Substitutions in an antibody Fv directed at YedF

Target, the sulfurtransferase-like selenium metabolism protein YedF from Bacillales: MVIDYTLDLRGEPCPFPVIYSLETLKDMKKGEVLQVIADCPASFKNVPEEVVKHGYTLAKEPYKDGQDLYFFIQV

Starting Fv: VH: QVQLVQSGAEVKKPGASVKVSCKAFGYTSTFPAIHWVRQAPGQGLEWVGWIRILSGRTNYAQKFQGRVTMTRDTSISTAYMELSRLRSDDTAVYYCARDTPLFGTLDIWGQGTMVTVSS VL: DIQMTQSPSSVSASVGDRVTIACRASESVSKYLNWYQQRPGKAPQLLIYAASRLASGVPSRFSGSGSGTDFTLTINSLQPEDFATYYCQQSRNGRLTFGGGTKLEIK

In silico complex, binder last:
């Protein structure tokens, strides 16, 4: 999988990882993949749910590495 | 439509501090960050740091760590940069610029604020 | 810190010429490379983002290319308003650095 862009949102409190992810995805071209990194626990559920509601897809299943949460969203 | 307007020129002595403001105008903007970039007379662009507008989180260039503080007041759509213990080589035009979260791209710039540090 | 090296530092050219400006990063910045135009006495303006994407309102005579460490800004059919200083800027690690600039002067 080719990751086109990375958005590192560690240190941002909820709900900002969702907000910033959605704002970034609006500016991306169809087919591009955004990697999002966050560490607010609620983001593990909320980021995938909200991006799917907005019509984007998950290019890979979200996973955790310690406190860090990894998401892969395709436009 | 979106515009960044900065505070006026400042003349300071070595050892003093300066606080520059950057007010956003236009339609609702959820821009994630404001960056500060400076340019000494006749020189290139130098990144000072950024502040995330909603969270208030900051990231400073190592050169300015310990001397710069960036803040914001979301109620008046204004970001601030304060630089302390000024030296003559801090003489520069200081720009604010908005970022999108995509790539650290500075798509709208303020007009610049000249800060002159002289004895 | 990722260092950005621009070349040349200045170039003289005529209206209608094709000009190429190079930017090299000390380590890979992937596509996280932007170009700015600065006219004398004015703030910089975004020209190219993500290595090759034109910013809104930028004429098609401007183009960017490259990925990784080596990047190029090309101006085809130079116009009088294009005489300015050009800067590259990387953003890969959330800590921005600019190239030293390339001044484009009328011949």
């Amino acid at each position: 999988m080719v990751i086109d862009y990375t958005l590192d949102l560690r240190g941002e409190p909820c709900p900002f990882p969702v907000i910033y992810s959605l704002e970034t995805l609006k500016d991306m071209k169809k087919g591009e993949v955004l990697q999002v990194i966050a560490d607010c626990p609620a983001s593990f559920k909320n980021v995938p749910e909200e991006v799917v509601k907005h019509g984007y897809t998950l290019a890979k299943e979200p996973y955790k590495d310690g406190q860090d949460l990894y998401f892969f969203i395709q436009v | 439509q979106v515009q960044l307007v900065q505070s006026g020129a400042e003349v300071k002595k070595p050892g003093a501090s300066v606080k520059v403001s950057c007010k956003a105008f236009g339609y609702t903007s959820t821009f994630p960050a404001i960056h500060w970039v400076r340019q000494a007379p006749g020189q290139g662009l130098e990144w000072v740091g950024w502040i995330r507008i909603l969270s208030g989180r900051t990231n400073y260039a190592q050169k300015f760590q310990g001397r710069v503080t960036m803040t914001r007041d979301t109620s008046i759509s204004t970001a601030y940069m304060e630089l302390s213990r000024l030296r003559s080589d801090d003489t520069a035009v200081y720009y604010c610029a908005r970022d999108t979260p995509l790539f650290g791209t500075l798509d709208i710039w303020g007009q610049g604020t000249m800060v002159t540090v002289s004895s | 810190d990722i260092q950005m090296t621009q070349s040349p530092s200045s170039v003289s050219a005529s209206v209608g010429d094709r000009v190429t400006i190079a930017c090299r990063a000390s380590e890979s910045v992937s596509k996280y490379l932007n170009w700015y135009q600065q006219r004398p006495g004015k703030a910089p303006q975004l020209l190219i983002y993500a290595a090759s994407r034109l910013a809104s309102g930028v004429p098609s005579r401007f183009s960017g290319s490259g990925s990784g460490t080596d990047f190029t800004l090309t101006i085809n059919s130079l116009q009088p308003e294009d005489f300015a200083t050009y800067y590259c800027q990387q953003s890969r690690n959330g800590r921005l650095t600019f190239g030293g600039g390339t001044k484009l002067e009328i011949k």

The site on YedF comprised helix residues (F16, Y20, E23, T24, D27), strand residues (Y5 to D8, E32, L34) and loops (L9 to P13, M28, K29). All structures and binding effects came from computational prediction, and none was measured. Binder residues are marked VH or VL and numbered sequentially along each chain. Each trial modified the best design so far, called the reference, and was compared with it.

1. The first trial substituted L to R at VH position 54 and F to R at VH position 103. The starting Fv could not be placed reliably on YedF, so its contacts were unknown. Carrying both arginines, the binder was predicted to bind worse than the reference. Its placement also remained uncertain, though trading two hydrophobic side chains for charges may have removed useful packing surface.

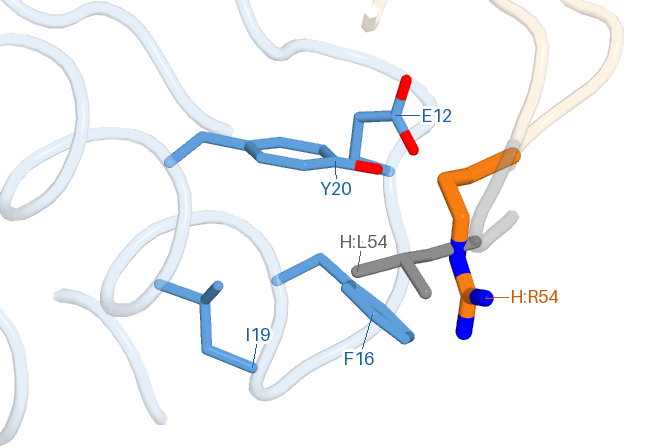
L to R at VH 54 near target E12, F16, I19 and Y20, with the old side chain gray, the new one orange and target residues blue. Dashes in these pictures mark polar contacts in a single prediction; the text counts only contacts that most of the models share.

2. The next substitutions were T to E at VH position 30 and S to R at VH position 55, replacing small polar residues with no established partners. Predicted binding deteriorated. No dependable binding mode emerged to explain why.

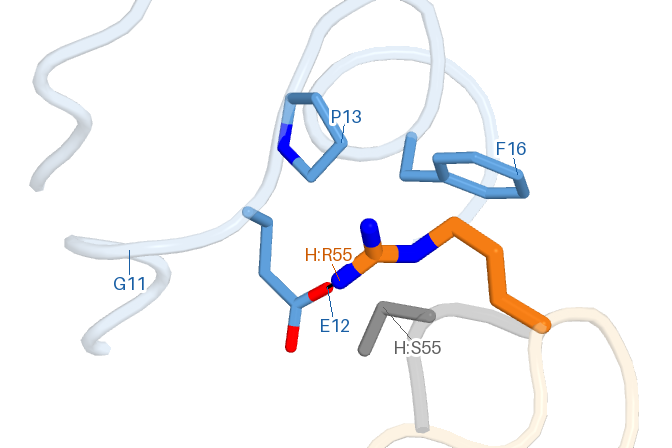
S to R at VH 55 near target G11, E12, P13 and F16.

3. Two arginines of unknown role were replaced, R to K at VH position 57 and R to L at VL position 53. With these built in, YedF was expected to find the binder a looser partner. The complex was again too uncertain to interpret.

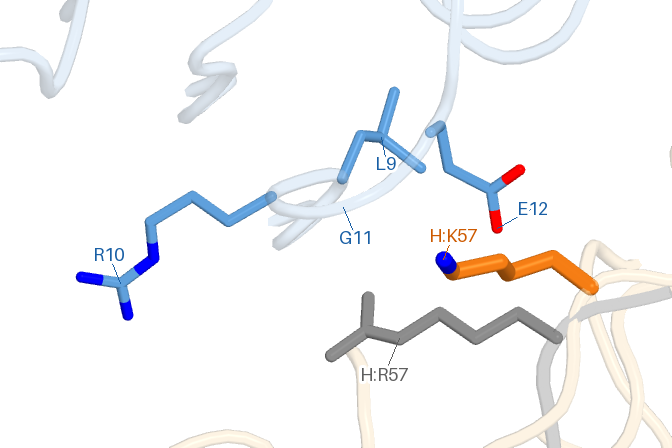
R to K at VH 57 beside target L9 to E12.

4. This trial combined R to K at VH position 57 with F to R at VH position 103, still without known starting contacts. The pair left the modelled binder about as sticky as before, and the starting Fv remained the reference. VH K57 lay against target R10, and VH R103 against target T24 and D27. A definable interface thus did not in itself mean better predicted binding.

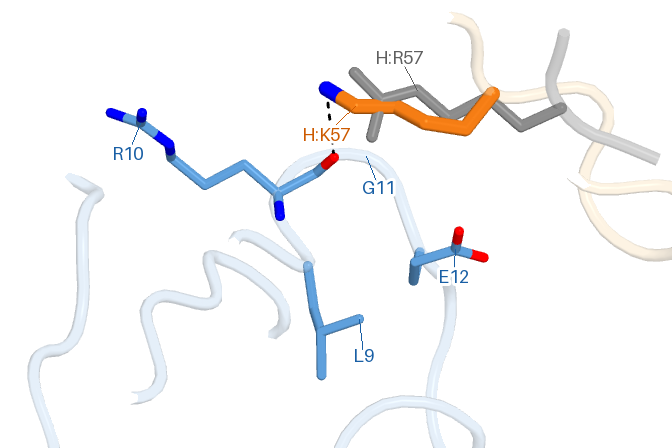
R to K at VH 57 with target L9, R10, G11 and E12.

5. The substitutions were P to F at VH position 32, in CDR-H1, and D to A at VH position 99, in CDR-H3; neither original residue had assignable contacts. Carrying both, the binder was predicted to bind better and became the reference. VH F32 packed against target L9 and Y20, while VH A99 made no consistent contact. The ring plausibly covered a hydrophobic patch, but removing the aspartate might also have helped, and the two effects were not separated.

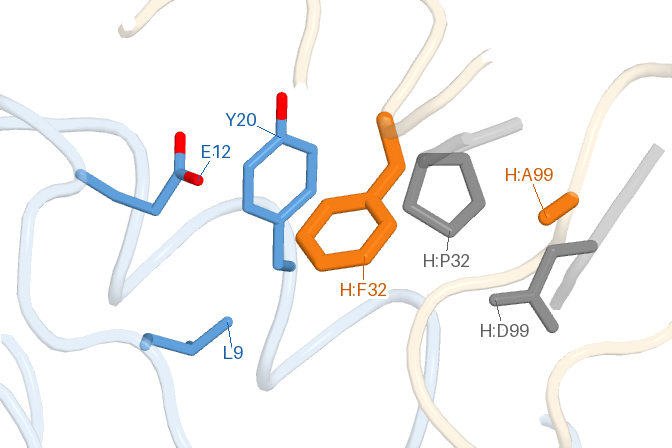
P to F at VH 32 and D to A at VH 99, with target L9, E12 and Y20.

6. R to K at VH position 52 accompanied L to F at VH position 102. The arginine had formed a salt bridge with target E12 and a hydrogen bond to the target D8 backbone; the leucine had rested on target Y5, L7 and T24. Computed binding deteriorated sharply, and the Fv could no longer be placed reliably. Lysine may have lacked the reach to serve both partners, or phenylalanine may have crowded the leucine site.

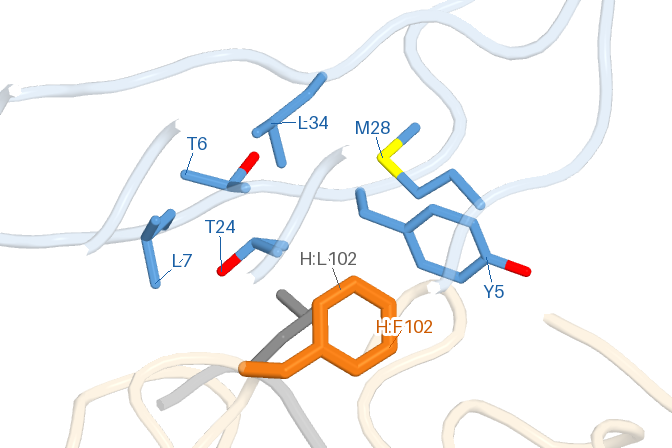
L to F at VH 102 among target Y5, L7, T24, M28 and L34.

7. R to H at VH position 52 was paired with R to K at VH position 57. These CDR-H2 arginines had engaged target D8 and E12, and the target R10 backbone, respectively. With both replaced, YedF was expected to find the binder a much looser partner. No reliable placement remained. The shorter, mostly neutral histidine probably could not sustain the salt bridge, although its effect was not isolated.

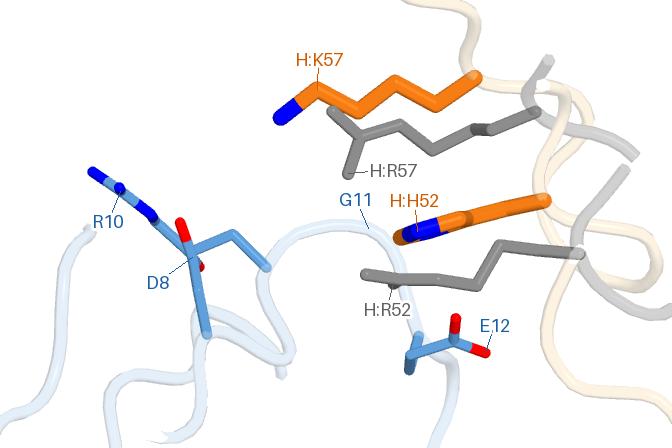
R to H at VH 52 and R to K at VH 57 near target D8, R10, G11 and E12.

8. Also in CDR-H2, L to V at VH position 54 was combined with R to N at VH position 57. The leucine had contacted target P13 and F16, and the arginine had hydrogen-bonded to the target R10 backbone. The pair rendered the modelled binder stickier and was carried forward. VH V54 kept both contacts, whereas VH N57 only grazed target G11. Valine may have fitted more neatly, or less positive charge near target R10 may have helped.

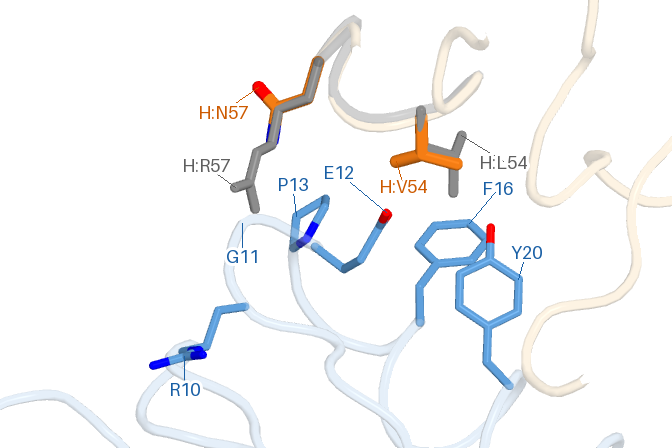
L to V at VH 54 and R to N at VH 57 near target R10, G11, P13 and F16.

9. A single substitution, R to Y at VH position 52, replaced the salt-bridge partner of target E12. Carrying tyrosine, the binder was predicted to bind far worse. VH Y52 packed against target E12 and VH S55 gained a hydrogen bond to it, but VH P101 lost contact with target Y20, and VL Y49 with target D27. Neutral contacts apparently could not replace the charge pair.

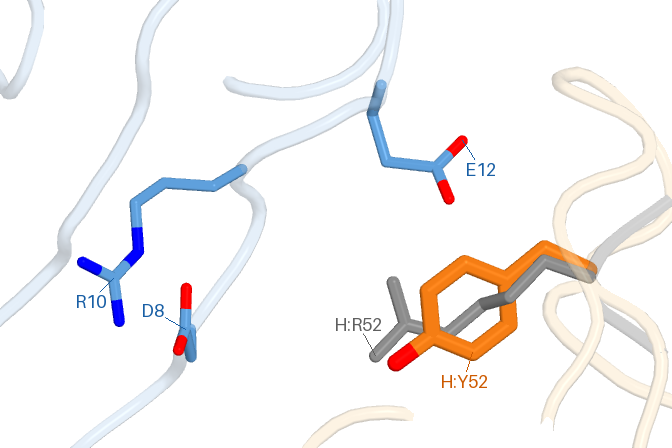
R to Y at VH 52 beside target D8, R10 and E12.

10. F to A at VH position 32 accompanied R to L at VL position 53. The phenylalanine had covered target L9 and Y20. The arginine had formed a salt bridge with target E32, hydrogen-bonded to the target D27 backbone and lain against the like-charged target K29. Predicted binding fell steeply, leaving no trustworthy placement. Losing the ring, the polar contacts or both could have been responsible.

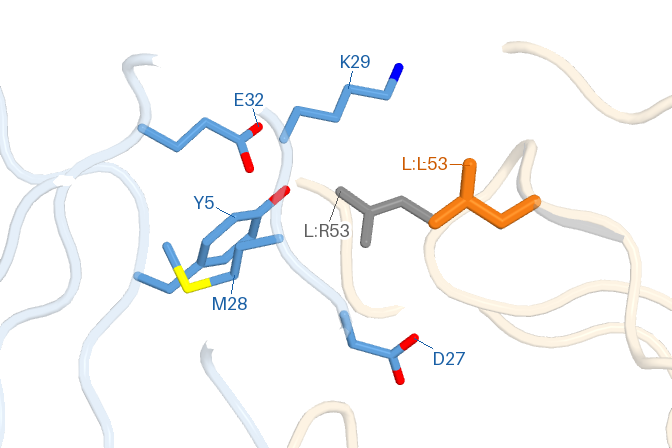
R to L at VL 53 near target D27, K29 and E32, with the variant laid onto the earlier design's pose.

11. R to K at VL position 92 altered a CDR-L3 residue with no persistent target contact. With lysine installed, YedF was expected to find the binder a tighter partner, and this design became the reference. VL K92 likewise made no stable contact, but VL Y32 gained a hydrogen bond to the target T6 backbone. The benefit was presumably indirect; the contacts did not reveal how it arose.

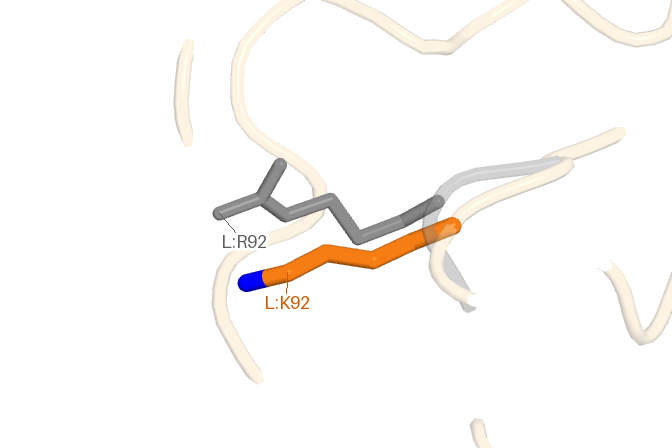
R to K at VL 92, with no target residue close enough to be drawn.

12. F to L at VH position 32 and N to I at VH position 57 replaced the ring on target L9 and Y20 and the side chain grazing target G11. The pair made the modelled binder less sticky. VH L32 retained only target Y20, while VH I57 packed against target G11. Three hydrogen bonds appeared elsewhere, but VH P101 lost target E23 and VL Y49 lost target D27. The new bonds apparently did not offset the lost contacts.

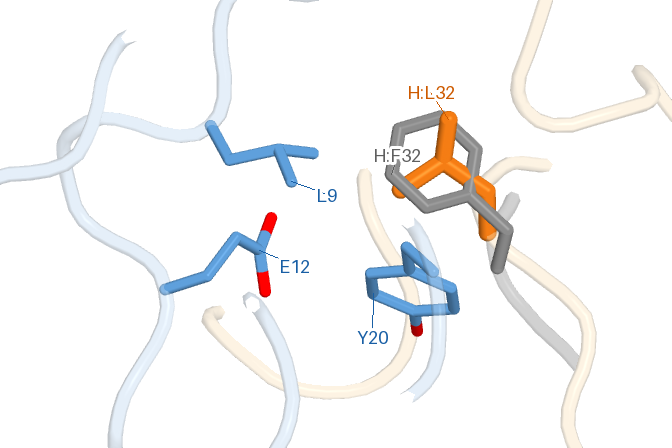
F to L at VH 32 with target L9, E12 and Y20.

13. F to I at VH position 32 was combined with V to L at VH position 54. The former residues had covered target L9 and Y20, and P13 and F16, respectively. Carrying both substitutions, the binder was predicted to bind far worse. VH I32 met target Y20 and E23, and VH L54 met target F16 and I19. Packing of VH P101 on target E23 and VL R53 on target K29 disappeared. Both substituted positions had lost their target loop contacts, suggesting an unfavorable shift toward the helix.

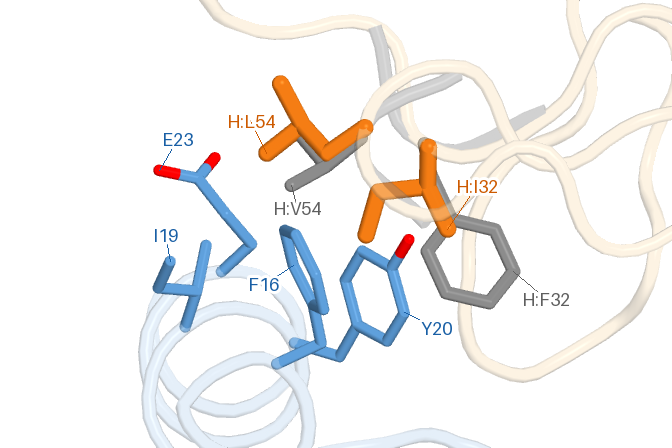
V to L at VH 54 and F to I at VH 32 near target F16, I19, Y20 and E23, with the old binder laid onto the new pose.

14. F to P at VH position 32 and V to L at VH position 54 restored the starting residues at the same two packing sites. Computed binding deteriorated greatly. VH P32 only brushed target Y20, and VH L54 again met target F16 and I19. VH R52 and VH S55 gained contacts, but those of VH P101 with target E23 and VL Y49 with target D27 vanished. Every replacement of VH F32 had fared worse, suggesting that the ring mattered, although each came with a second substitution.

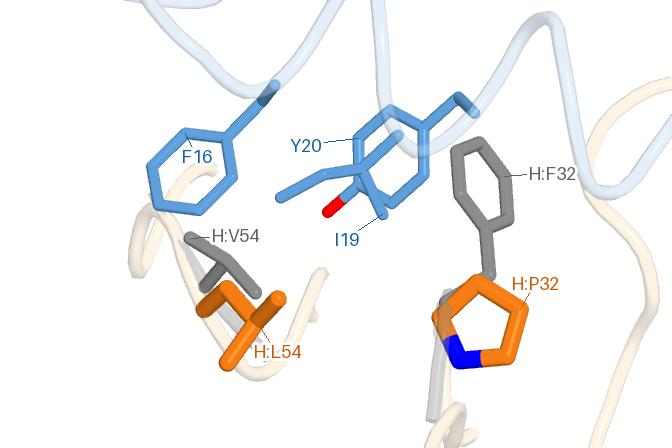
V to L at VH 54 and F to P at VH 32 near target F16, I19 and Y20, with the old binder laid onto the new pose.

15. R to D at VL position 53 reversed the charge of the CDR-L2 residue touching target D27, K29 and E32. With aspartate there, YedF was expected to find the binder a far looser partner. VL D53 formed a salt bridge with target K29 but kept neither of the other partners. VH L102 also lost target L7 and L34, and VL Y32 lost its bond to target T6. The arginine's reach and pairing with target E32 probably outweighed any repulsion from the nearby lysine.

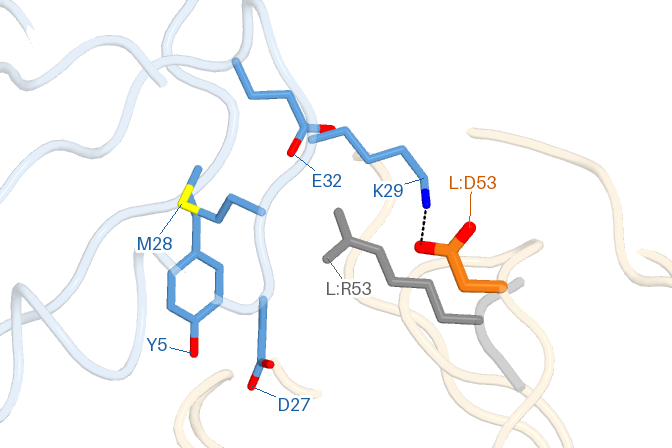
R to D at VL 53 among target Y5, D27, M28, K29 and E32.

The best design came from trial 11 and was predicted to bind far better than the start, with moderate confidence in its interface. It carried VH F32, VH V54, VH N57, VH A99 and VL K92.

Final Fv: VH: QVQLVQSGAEVKKPGASVKVSCKAFGYTSTFFAIHWVRQAPGQGLEWVGWIRIVSGNTNYAQKFQGRVTMTRDTSISTAYMELSRLRSDDTAVYYCARATPLFGTLDIWGQGTMVTVSS VL: DIQMTQSPSSVSASVGDRVTIACRASESVSKYLNWYQQRPGKAPQLLIYAASRLASGVPSRFSGSGSGTDFTLTINSLQPEDFATYYCQQSKNGRLTFGGGTKLEIK

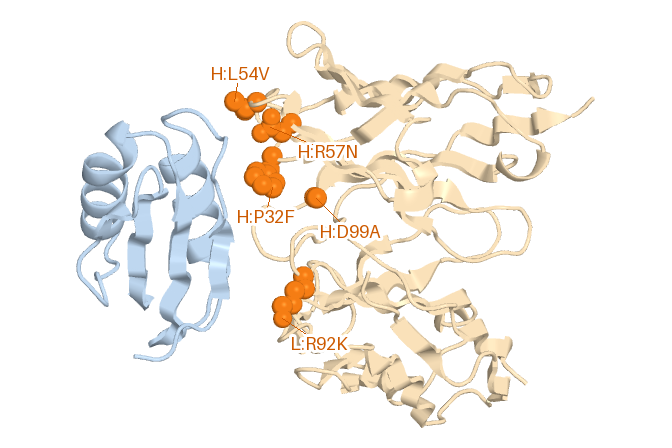
The final complex, with YedF pale blue, the binder pale orange and side chains differing from the start as orange spheres.

The predictions favored hydrophobic packing supported by two salt bridges. The packing came from an aromatic ring at VH 32 on target L9 and Y20, a compact valine at VH 54 on target P13 and F16, and leucine at VH 102 on target Y5, L7, T24 and L34, although these preferences rested on paired substitutions. VH P101, VH F103, VL Y32 and VL Y49 supplied further contacts. Single substitutions supported arginine at VH 52 and VL 53, facing target E12 and E32, and lysine over arginine at VL 92. The predictions disfavored replacing either interface arginine, giving up the VH 32 ring, or pairing with target K29 at the expense of target E32.